An exposed isoleucine, sharing a helix with two aspartates, marks this site on the target, an NYN domain-containing protein from Pseudomonadota. The binder is a 63-residue miniprotein with an N-terminal loop and two helices. All structures and binding effects here are predicted, not measured.

Target sequence: MKHELQSLAVLIDADNVRLDTLTPILDAIARLGRVTVRRIYGDFTTPHLAGWRLKLSEHAIHPIQQYRNTTGKNASDSALIIDAMDLLHSRRFDGFCLVSSDSDFTRLATRIREDGLMVFGFGEKQTPSAFVNACDRFNHVEELTTSPLEVIATHAATAETPAAASAPAAPVTPPATPPAPGGSRPA

Starting binder: SLLRPITREDLANYRAKFEEYAAVMRRQIAAAGGEDRRVLERMLEENRVHHEYMYRRMLRLLQ

In silico complex, binder last:
């Protein structure tokens, strides 16, 4: 078997993800494991999502059309569930990355974990706790965009700053005087 | 269960909605050029393939 990293499927709720967070999210996921499926669900004919097309193509994300304007049951919702269950039952994945700042993926997250697989959630800090708590791990996207991997194998001098995992712009002073982490508030 | 029962009306609506989507996409493709047109064409084809797969899966689950 050549799987040295965990195998992951990525499912994205387009209505509850900002376009500018997509690349940071995918970069973080790539560090978790090998991703062979990237699907995003939404209505890509709307003006809101029409501008996503080039970015999705750039990342090889499969845009799956969902249909709105339907009274009663919506077969698009069933198609998403069938899609996810087919991936789950294929047994080719060790886990799922579920990307949404809403709670729509909560039941799916629970179902995946009932089968013994990992769920990694990604969403904004206001993401409902029901979804957050349904995941094995949850990543707030704000932290992905403000911590650009002073991957700290090194002490951290991006440009001129040290290993400030929390303070991106501060210049590093190698010797010693502790940075003033508490000092940023008073000023 | 996560999956609601699927009815013949669900399937008919699903197919009709794809046809509406495809018509919109074909109009956008006709008006586009360059890389935008290529992206739109790929998007339509990928969704046509996925829709056909899903339609057949739903037929097998028909209530």
């Amino acid at each position: 078997m050549k799987h040295e990293l965990q195998s992951l499927a990525v499912l994205i709720d387009a209505d509850n993800v900002r376009l500018d967070t997509l690349t940071p999210i995918l970069d973080a996921i790539a560090r978790l494991g090998r991703v062979t499926v990237r699907r995003i669900y939404g209505d890509f004919t709307t003006p809101h999502l029409a501008g996503w097309r080039l970015k999705l193509s750039e990342h090889a994300i499969h845009p799956i059309q969902q249909y709105r304007n339907t009274t009663g049951k919506n077969a698009s919702d069933s198609a998403l569930i069938i899609d996810a269950m087919d991936l789950l039952h294929s047994r080719r994945f060790d886990g799922f990355c579920l990307v949404s700042s809403d709670s729509d993926f909560t039941r799916l997250a629970t179902r995946i974990r009932e089968d013994g697989l990992m769920v990694f959630g990604f969403g904004e800090k206001q993401t409902p706790s029901a979804f957050v708590n349904a995941c094995d791990r949850f990543n707030h996207v704000e932290e992905l965009t403000t911590s650009p991997l002073e991957v700290i194998a090194t002490h951290a001098a991006t440009a001129e700053t040290p290993a400030a995992a929390s303070a991106p712009a501060a210049p590093v002073t190698p010797p010693a005087t502790p940075p003033a982490p508490g000092g940023s508030r008073p000023a | 269960s996560l999956l609601r029962p699927i009815t013949r009306e669900d399937l008919a609506n699903y197919r009709a909605k794809f046809e509406e989507y495809a018509a919109v996409m074909r109009r956008q493709i006709a008006a586009a050029g360059g890389e935008d047109r290529r992206v739109l064409e790929r998007m339509l084809e990928e969704n046509r393939v996925h829709h056909e797969y899903m339609y057949r899966r739903m037929l097998r689950l028909l209530q």

Each design edits the baseline, the best binder so far.

## Design 1

Met43Ser/His50Asn/Tyr53Ile alters the second helix. Met43 lies against target Phe44, Arg53 and Pro63, while His50 and Tyr53 hydrogen-bond to target Asp83 and Asp86. Predicted binding is far weaker. No reliable pose emerges, perhaps because packing and polar anchors go together.

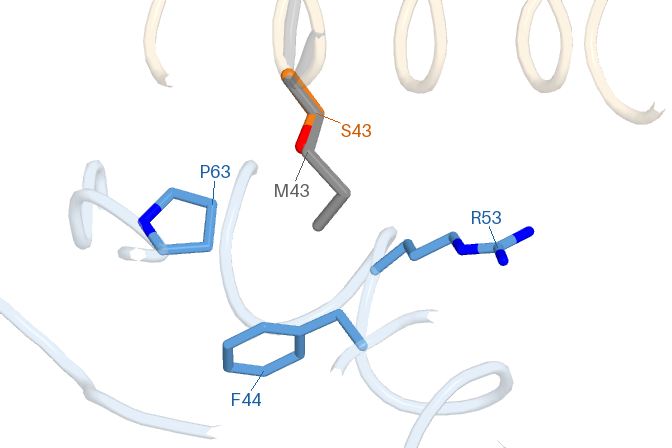
Met43Ser overlaid on the earlier pose by target Phe44, Arg53 and Pro63, with the old side chain gray, the new orange and target residues blue. These views use one predicted model apiece and draw its polar contacts as dashes; the text follows the consensus of the predictions, so the two can differ.

## Design 2

In Val24Ile/Glu35Asp/Met58Gln, Val24 starts against target Thr45, Glu35 grazes target Leu54, and Met58 covers target Ala75, Ser78 and Ala79. Computed binding drops sharply. The binder shifts and its Gln58 only brushes target Ile82, suggesting that an amide suits this largely nonpolar patch poorly.

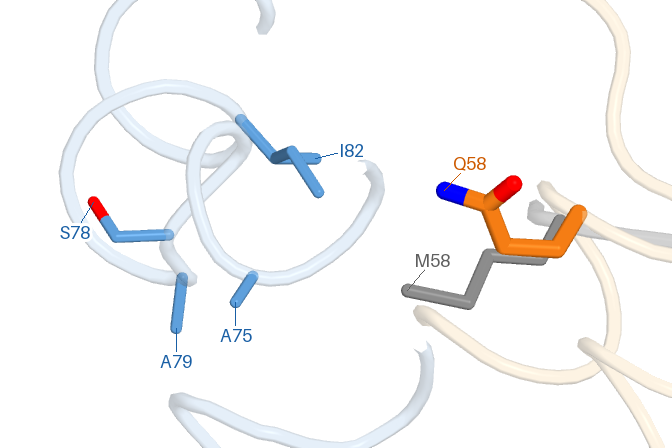
Met58Gln with target Ala75, Ser78, Ala79 and Ile82.

## Design 3

Leu3Gln/Ile6Ser/Tyr21Lys replaces two loop residues on target Ser78, with Leu3 also reaching Ile81 and Ile82, and a tyrosine on target Thr45, Gln65 and Tyr67. The design comes out far behind in the prediction. Lys21 pairs with target Asp43, but both new loop residues disengage, probably being too polar for that surface.

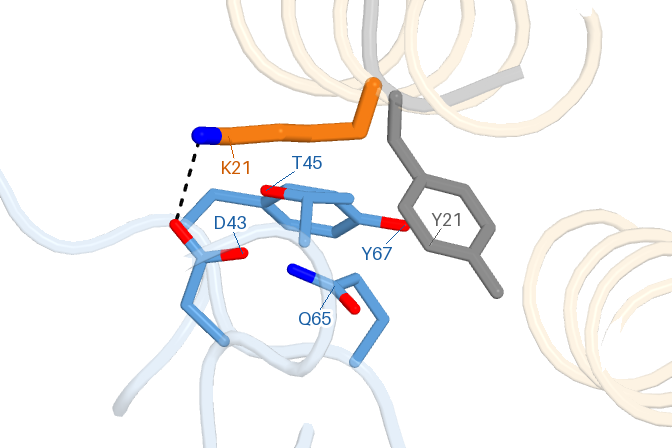
Tyr21Lys with target Asp43, Thr45, Gln65 and Tyr67.

## Design 4

Leu3Ala/Glu35Thr shortens the leucine on target Ser78, Ile81 and Ile82 and the glutamate near target Leu54. It underperforms in silico. Ala3 reaches only target Ile81 and Thr35 stays marginal, so lost loop packing is the likelier cause.

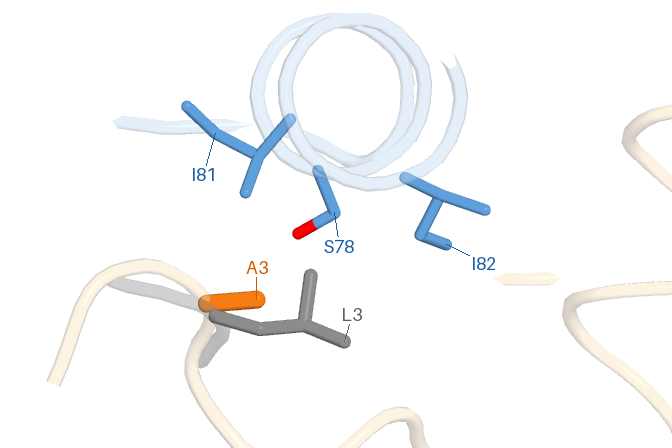
Leu3Ala with target Ser78, Ile81 and Ile82.

## Design 5

Tyr21Lys/Glu35Asp/His51Tyr changes the tyrosine on target Thr45, Gln65 and Tyr67, plus residues grazing target Leu54 and Tyr67. Predicted binding is about level, and the baseline stays. Lys21 again forms a salt bridge with target Asp43, which may offset the lost ring. This points to the loop edits as the trouble in design 3.

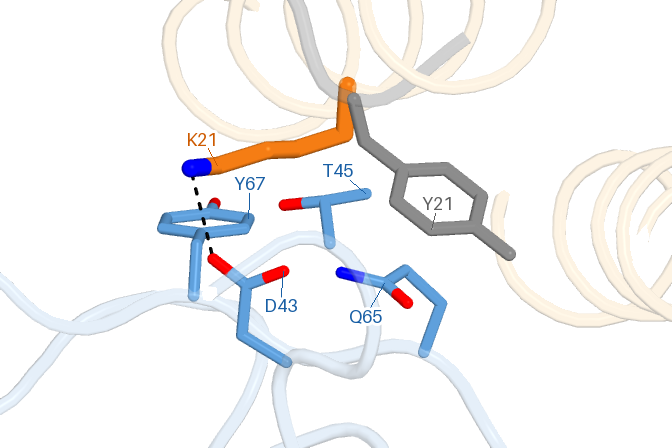
Tyr21Lys beside target Asp43, Thr45, Gln65 and Tyr67.

## Design 6

Before Leu2Val/Arg42Glu/His50Met, Leu2 nestles among target Ile81, Met85, Arg107, Leu108 and Arg111, while Arg42 and His50 hydrogen-bond to target Ser57 and Asp83. Computed binding goes down. Both bonds vanish and Val2 falls short of target Leu108; any of these losses could matter.

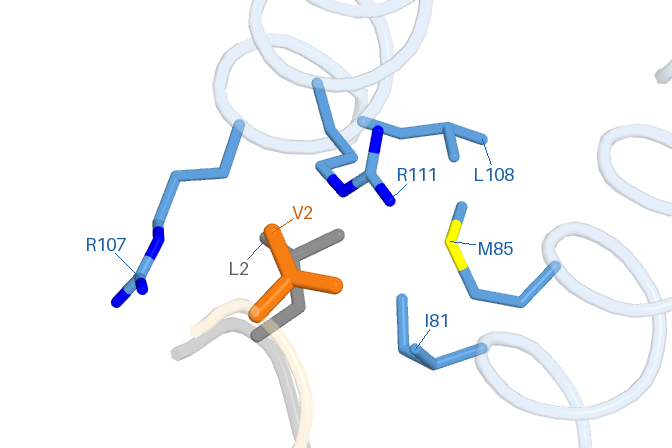
Leu2Val with target Ile81, Met85, Arg107, Leu108 and Arg111.

## Design 7

Pro5Glu/Leu40Ile swaps a proline with no lasting contact and a leucine on target Arg53. The prediction hardly moves, and neither edit is kept. Glu5 remains free and Ile40 preserves the packing, so both seem tolerated.

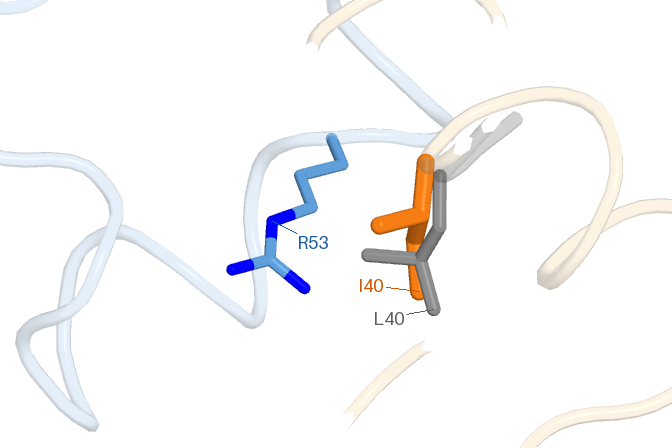
Leu40Ile with target Arg53.

## Design 8

Asp10Glu/Val24Tyr/Gln28Tyr edits the first helix, where Asp10 skims target Lys73 and Ala75, Val24 meets target Thr45, and Gln28 hydrogen-bonds to target Arg53. The design ties in silico and is set aside. The tyrosines reach Pro174 and Pro178 in the target's tail, but packing lost elsewhere may cancel any gain.

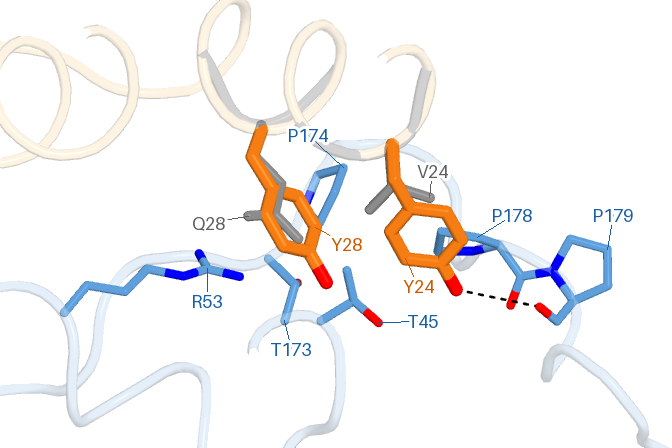
Val24Tyr/Gln28Tyr, with the old binder overlaid on the new pose, near target Thr45, Arg53, Pro174 and Pro178.

## Design 9

Asn13Asp/Tyr53Arg replaces an asparagine without a steady partner and the tyrosine bonded to target Asp86. Predicted binding is stronger, and this becomes the baseline. Binder Arg53 forms salt bridges with target Asp83 and Asp86, which plausibly outweigh repulsion from nearby target Arg39. Asp13 only grazes target Thr70, though its share is not isolated.

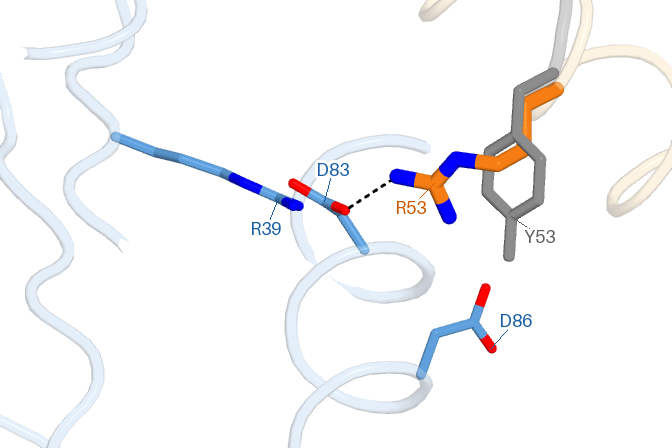
Tyr53Arg with target Arg39, Asp83 and Asp86.

## Design 10

Ser1Glu/Phe18Tyr/Arg53Glu changes that bridging arginine, a serine whose backbone bonds to target Arg107, and a phenylalanine on target Tyr67. Computed binding falls steeply. Glu1 and Tyr18 keep their contacts, but Glu53 has none, presumably repelled by the two aspartates.

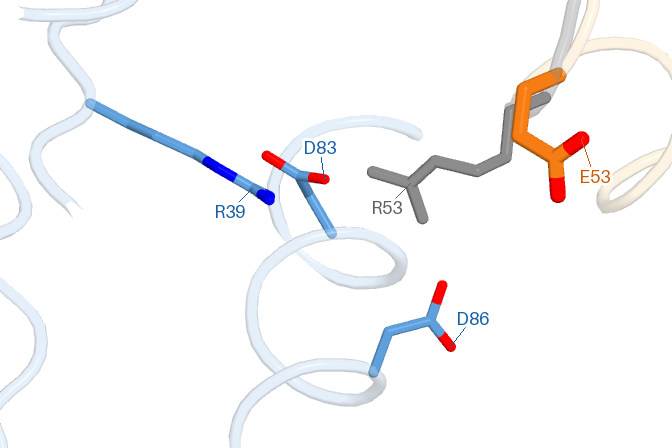
Arg53Glu with target Arg39, Asp83 and Asp86.

## Design 11

Going into Gln28Arg/Val39Leu/Met54Ile, Gln28 skims target Thr45 and Arg53, Val39 rests on target Arg53, and Met54 covers target Ala79, Ile82 and Asp83. The design comes out ahead in the prediction, and all three edits carry forward. Arg28 hydrogen-bonds to the backbone of target Phe44 and Thr45, Leu39 adds target Ser57, and Ile54 retains target Ala79 and Asp83. The longer reach at 28 and 39 may help, but no single edit can be credited.

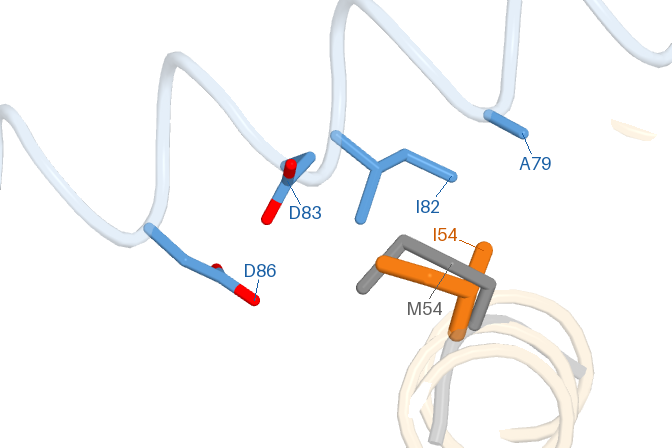
Met54Ile with target Ala79, Ile82, Asp83 and Asp86.

## Design 12

Leu2Lys/Tyr14Phe alters the leucine in the pocket around target Met85 and Leu108, and a tyrosine on target Ala79. Predicted binding weakens. Phe14 holds its contact while Lys2 leaves the pocket, whose nonpolar residues and two arginines probably disfavor a positive charge.

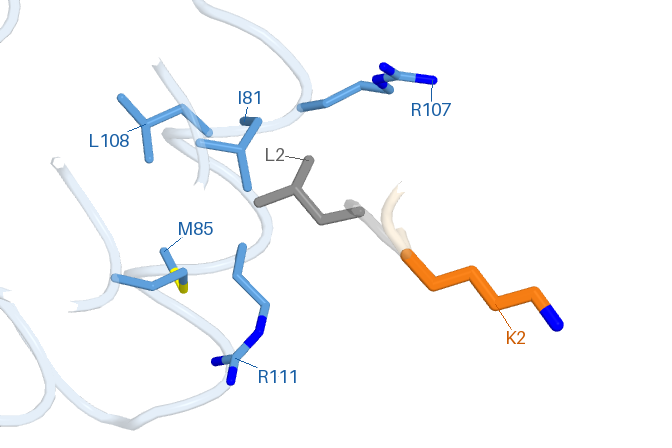
Leu2Lys with target Ile81, Met85, Arg107, Leu108 and Arg111.

## Design 13

Leu3Pro/Asp13Glu/Asn47Asp affects Leu3 on target Ser78, Ile81 and Ile82, Asp13 on target Ala75, and Asn47, which bonds to the backbone of target Pro63 and Gln65. It underperforms badly in silico. Asp47 trades those bonds for a salt bridge with target Arg53, and binder Pro3 and Leu2 both lose packing. A distorted loop and the missing amide donor could each contribute.

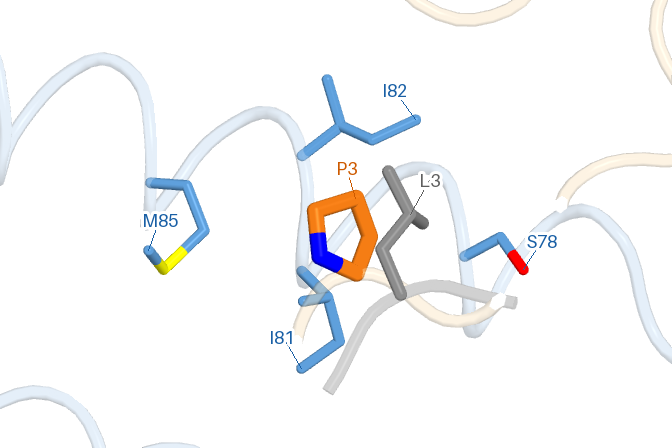
Leu3Pro with target Ser78, Ile81, Ile82 and Met85.

## Design 14

Arg4Leu/Arg28Leu/Glu46Thr removes one arginine on target Lys73, another bonded to target Phe44 and Thr45, and a glutamate skimming target His62. Computed binding declines. Leu4 loses contact and Leu28 merely brushes target Thr45, likely because its side chain cannot hydrogen-bond.

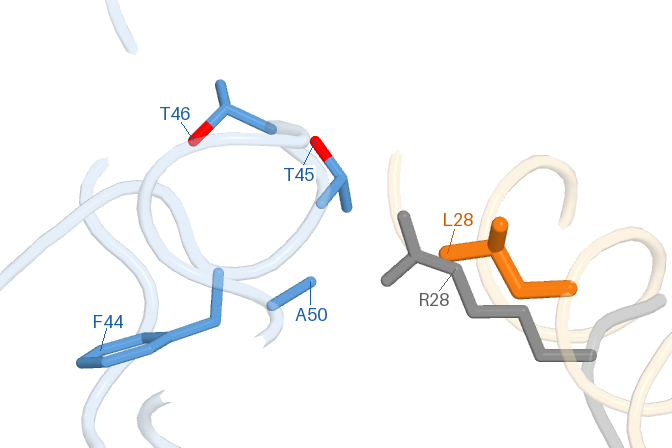
Arg28Leu with target Phe44, Thr45, Thr46 and Ala50.

## Design 15

Tyr21Thr/Glu46Thr/Asn47Phe replaces the tyrosine at target Gln65 and Tyr67, the glutamate near target His62, and the backbone-binding asparagine. This design comes out behind in the prediction. Phe47 lies against target Phe44, Pro63 and Gln65, and both threonines make contacts, yet these apparently do not repay the lost backbone bonds and packing elsewhere.

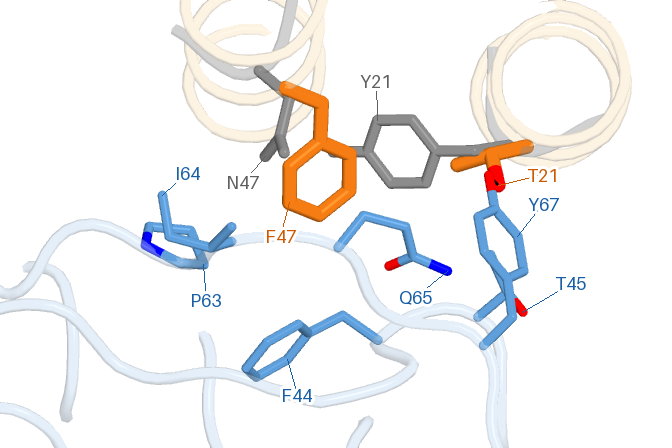
Asn47Phe and Tyr21Thr with target Phe44, Pro63, Gln65 and Tyr67.

## Design 16

With Leu39Gln/Arg57Gly, the binder gives up a leucine on target Arg53 and Ser57, and an arginine that covers target Ile82 and pairs with target Asp86. Predicted binding is weaker. Gln39 scarcely reaches the target and Gly57 makes no lasting contact. Glycine may also loosen the helix.

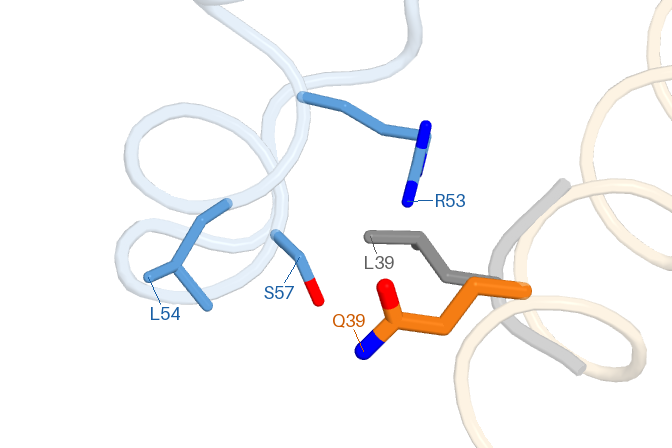
Leu39Gln with target Arg53, Leu54 and Ser57.

## Design 17

In Ile6Leu/Tyr21Ile/Ile54Leu, Ile6 starts near target Ser78 and Ile82, Tyr21 at target Gln65 and Tyr67, and Ile54 on target Ala79 and Asp83. Computed binding plunges. The binder cannot be placed reliably, so contacts do not explain the result.

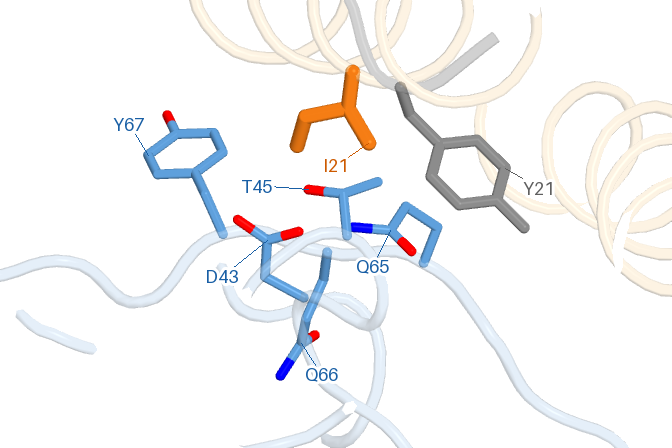
Tyr21Ile with target Asp43, Thr45, Gln65 and Tyr67.

## Design 18

Arg28Gln/Arg53Tyr/Ile54Met restores three starting residues, replacing the arginines on the target's backbone and aspartate pair, and the isoleucine on target Ala79 and Asp83. It trails the baseline in silico. Met54 regains target Ile82, but Gln28 bonds only to target Thr45 and Tyr53 only to target Asp86, consistent with the value of arginines that each hold two partners.

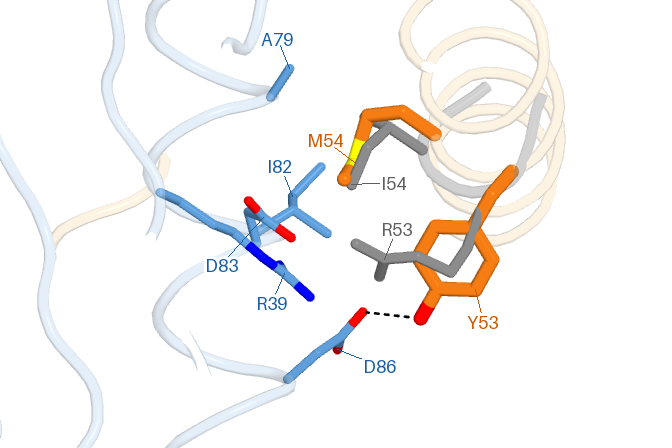
Ile54Met and Arg53Tyr with target Arg39, Ala79, Ile82, Asp83 and Asp86.

## What the predictions favor

Design 11 is the best overall. It carries Asn13Asp/Gln28Arg/Val39Leu/Tyr53Arg/Met54Ile, and its predicted binding is far stronger than that of the starting binder.

Final binder: SLLRPITREDLADYRAKFEEYAAVMRRRIAAAGGEDRRLLERMLEENRVHHERIYRRMLRLLQ

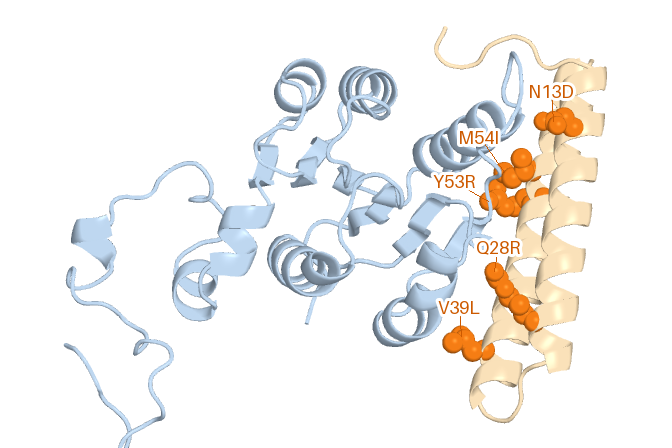
The final complex, with the target pale blue, the binder pale orange and side chains that differ from the start as orange spheres.

Because edits come in groups, the preferences of single positions are inferred. The predictions favor full-sized nonpolar side chains along the target helix bearing Ile81 and Ile82: leucines at binder positions 2 and 3, with Ile54 and Met58 alongside. They favor arginines at binder positions 53 and 57, facing the target's Asp83 and Asp86 pair. Elsewhere they favor hydrogen bonds to the target backbone from binder Arg28 and Asn47, with binder Leu39 and Met43 packed against target Arg53.

Binder positions 5 and 40 appear to tolerate the changes tried, and 21 accepts lysine. The changes to avoid are shortened or polar residues at 2 and 3, glutamine at 58, negative charge at 53, and side chains that cannot donate hydrogen bonds at 28 and 47.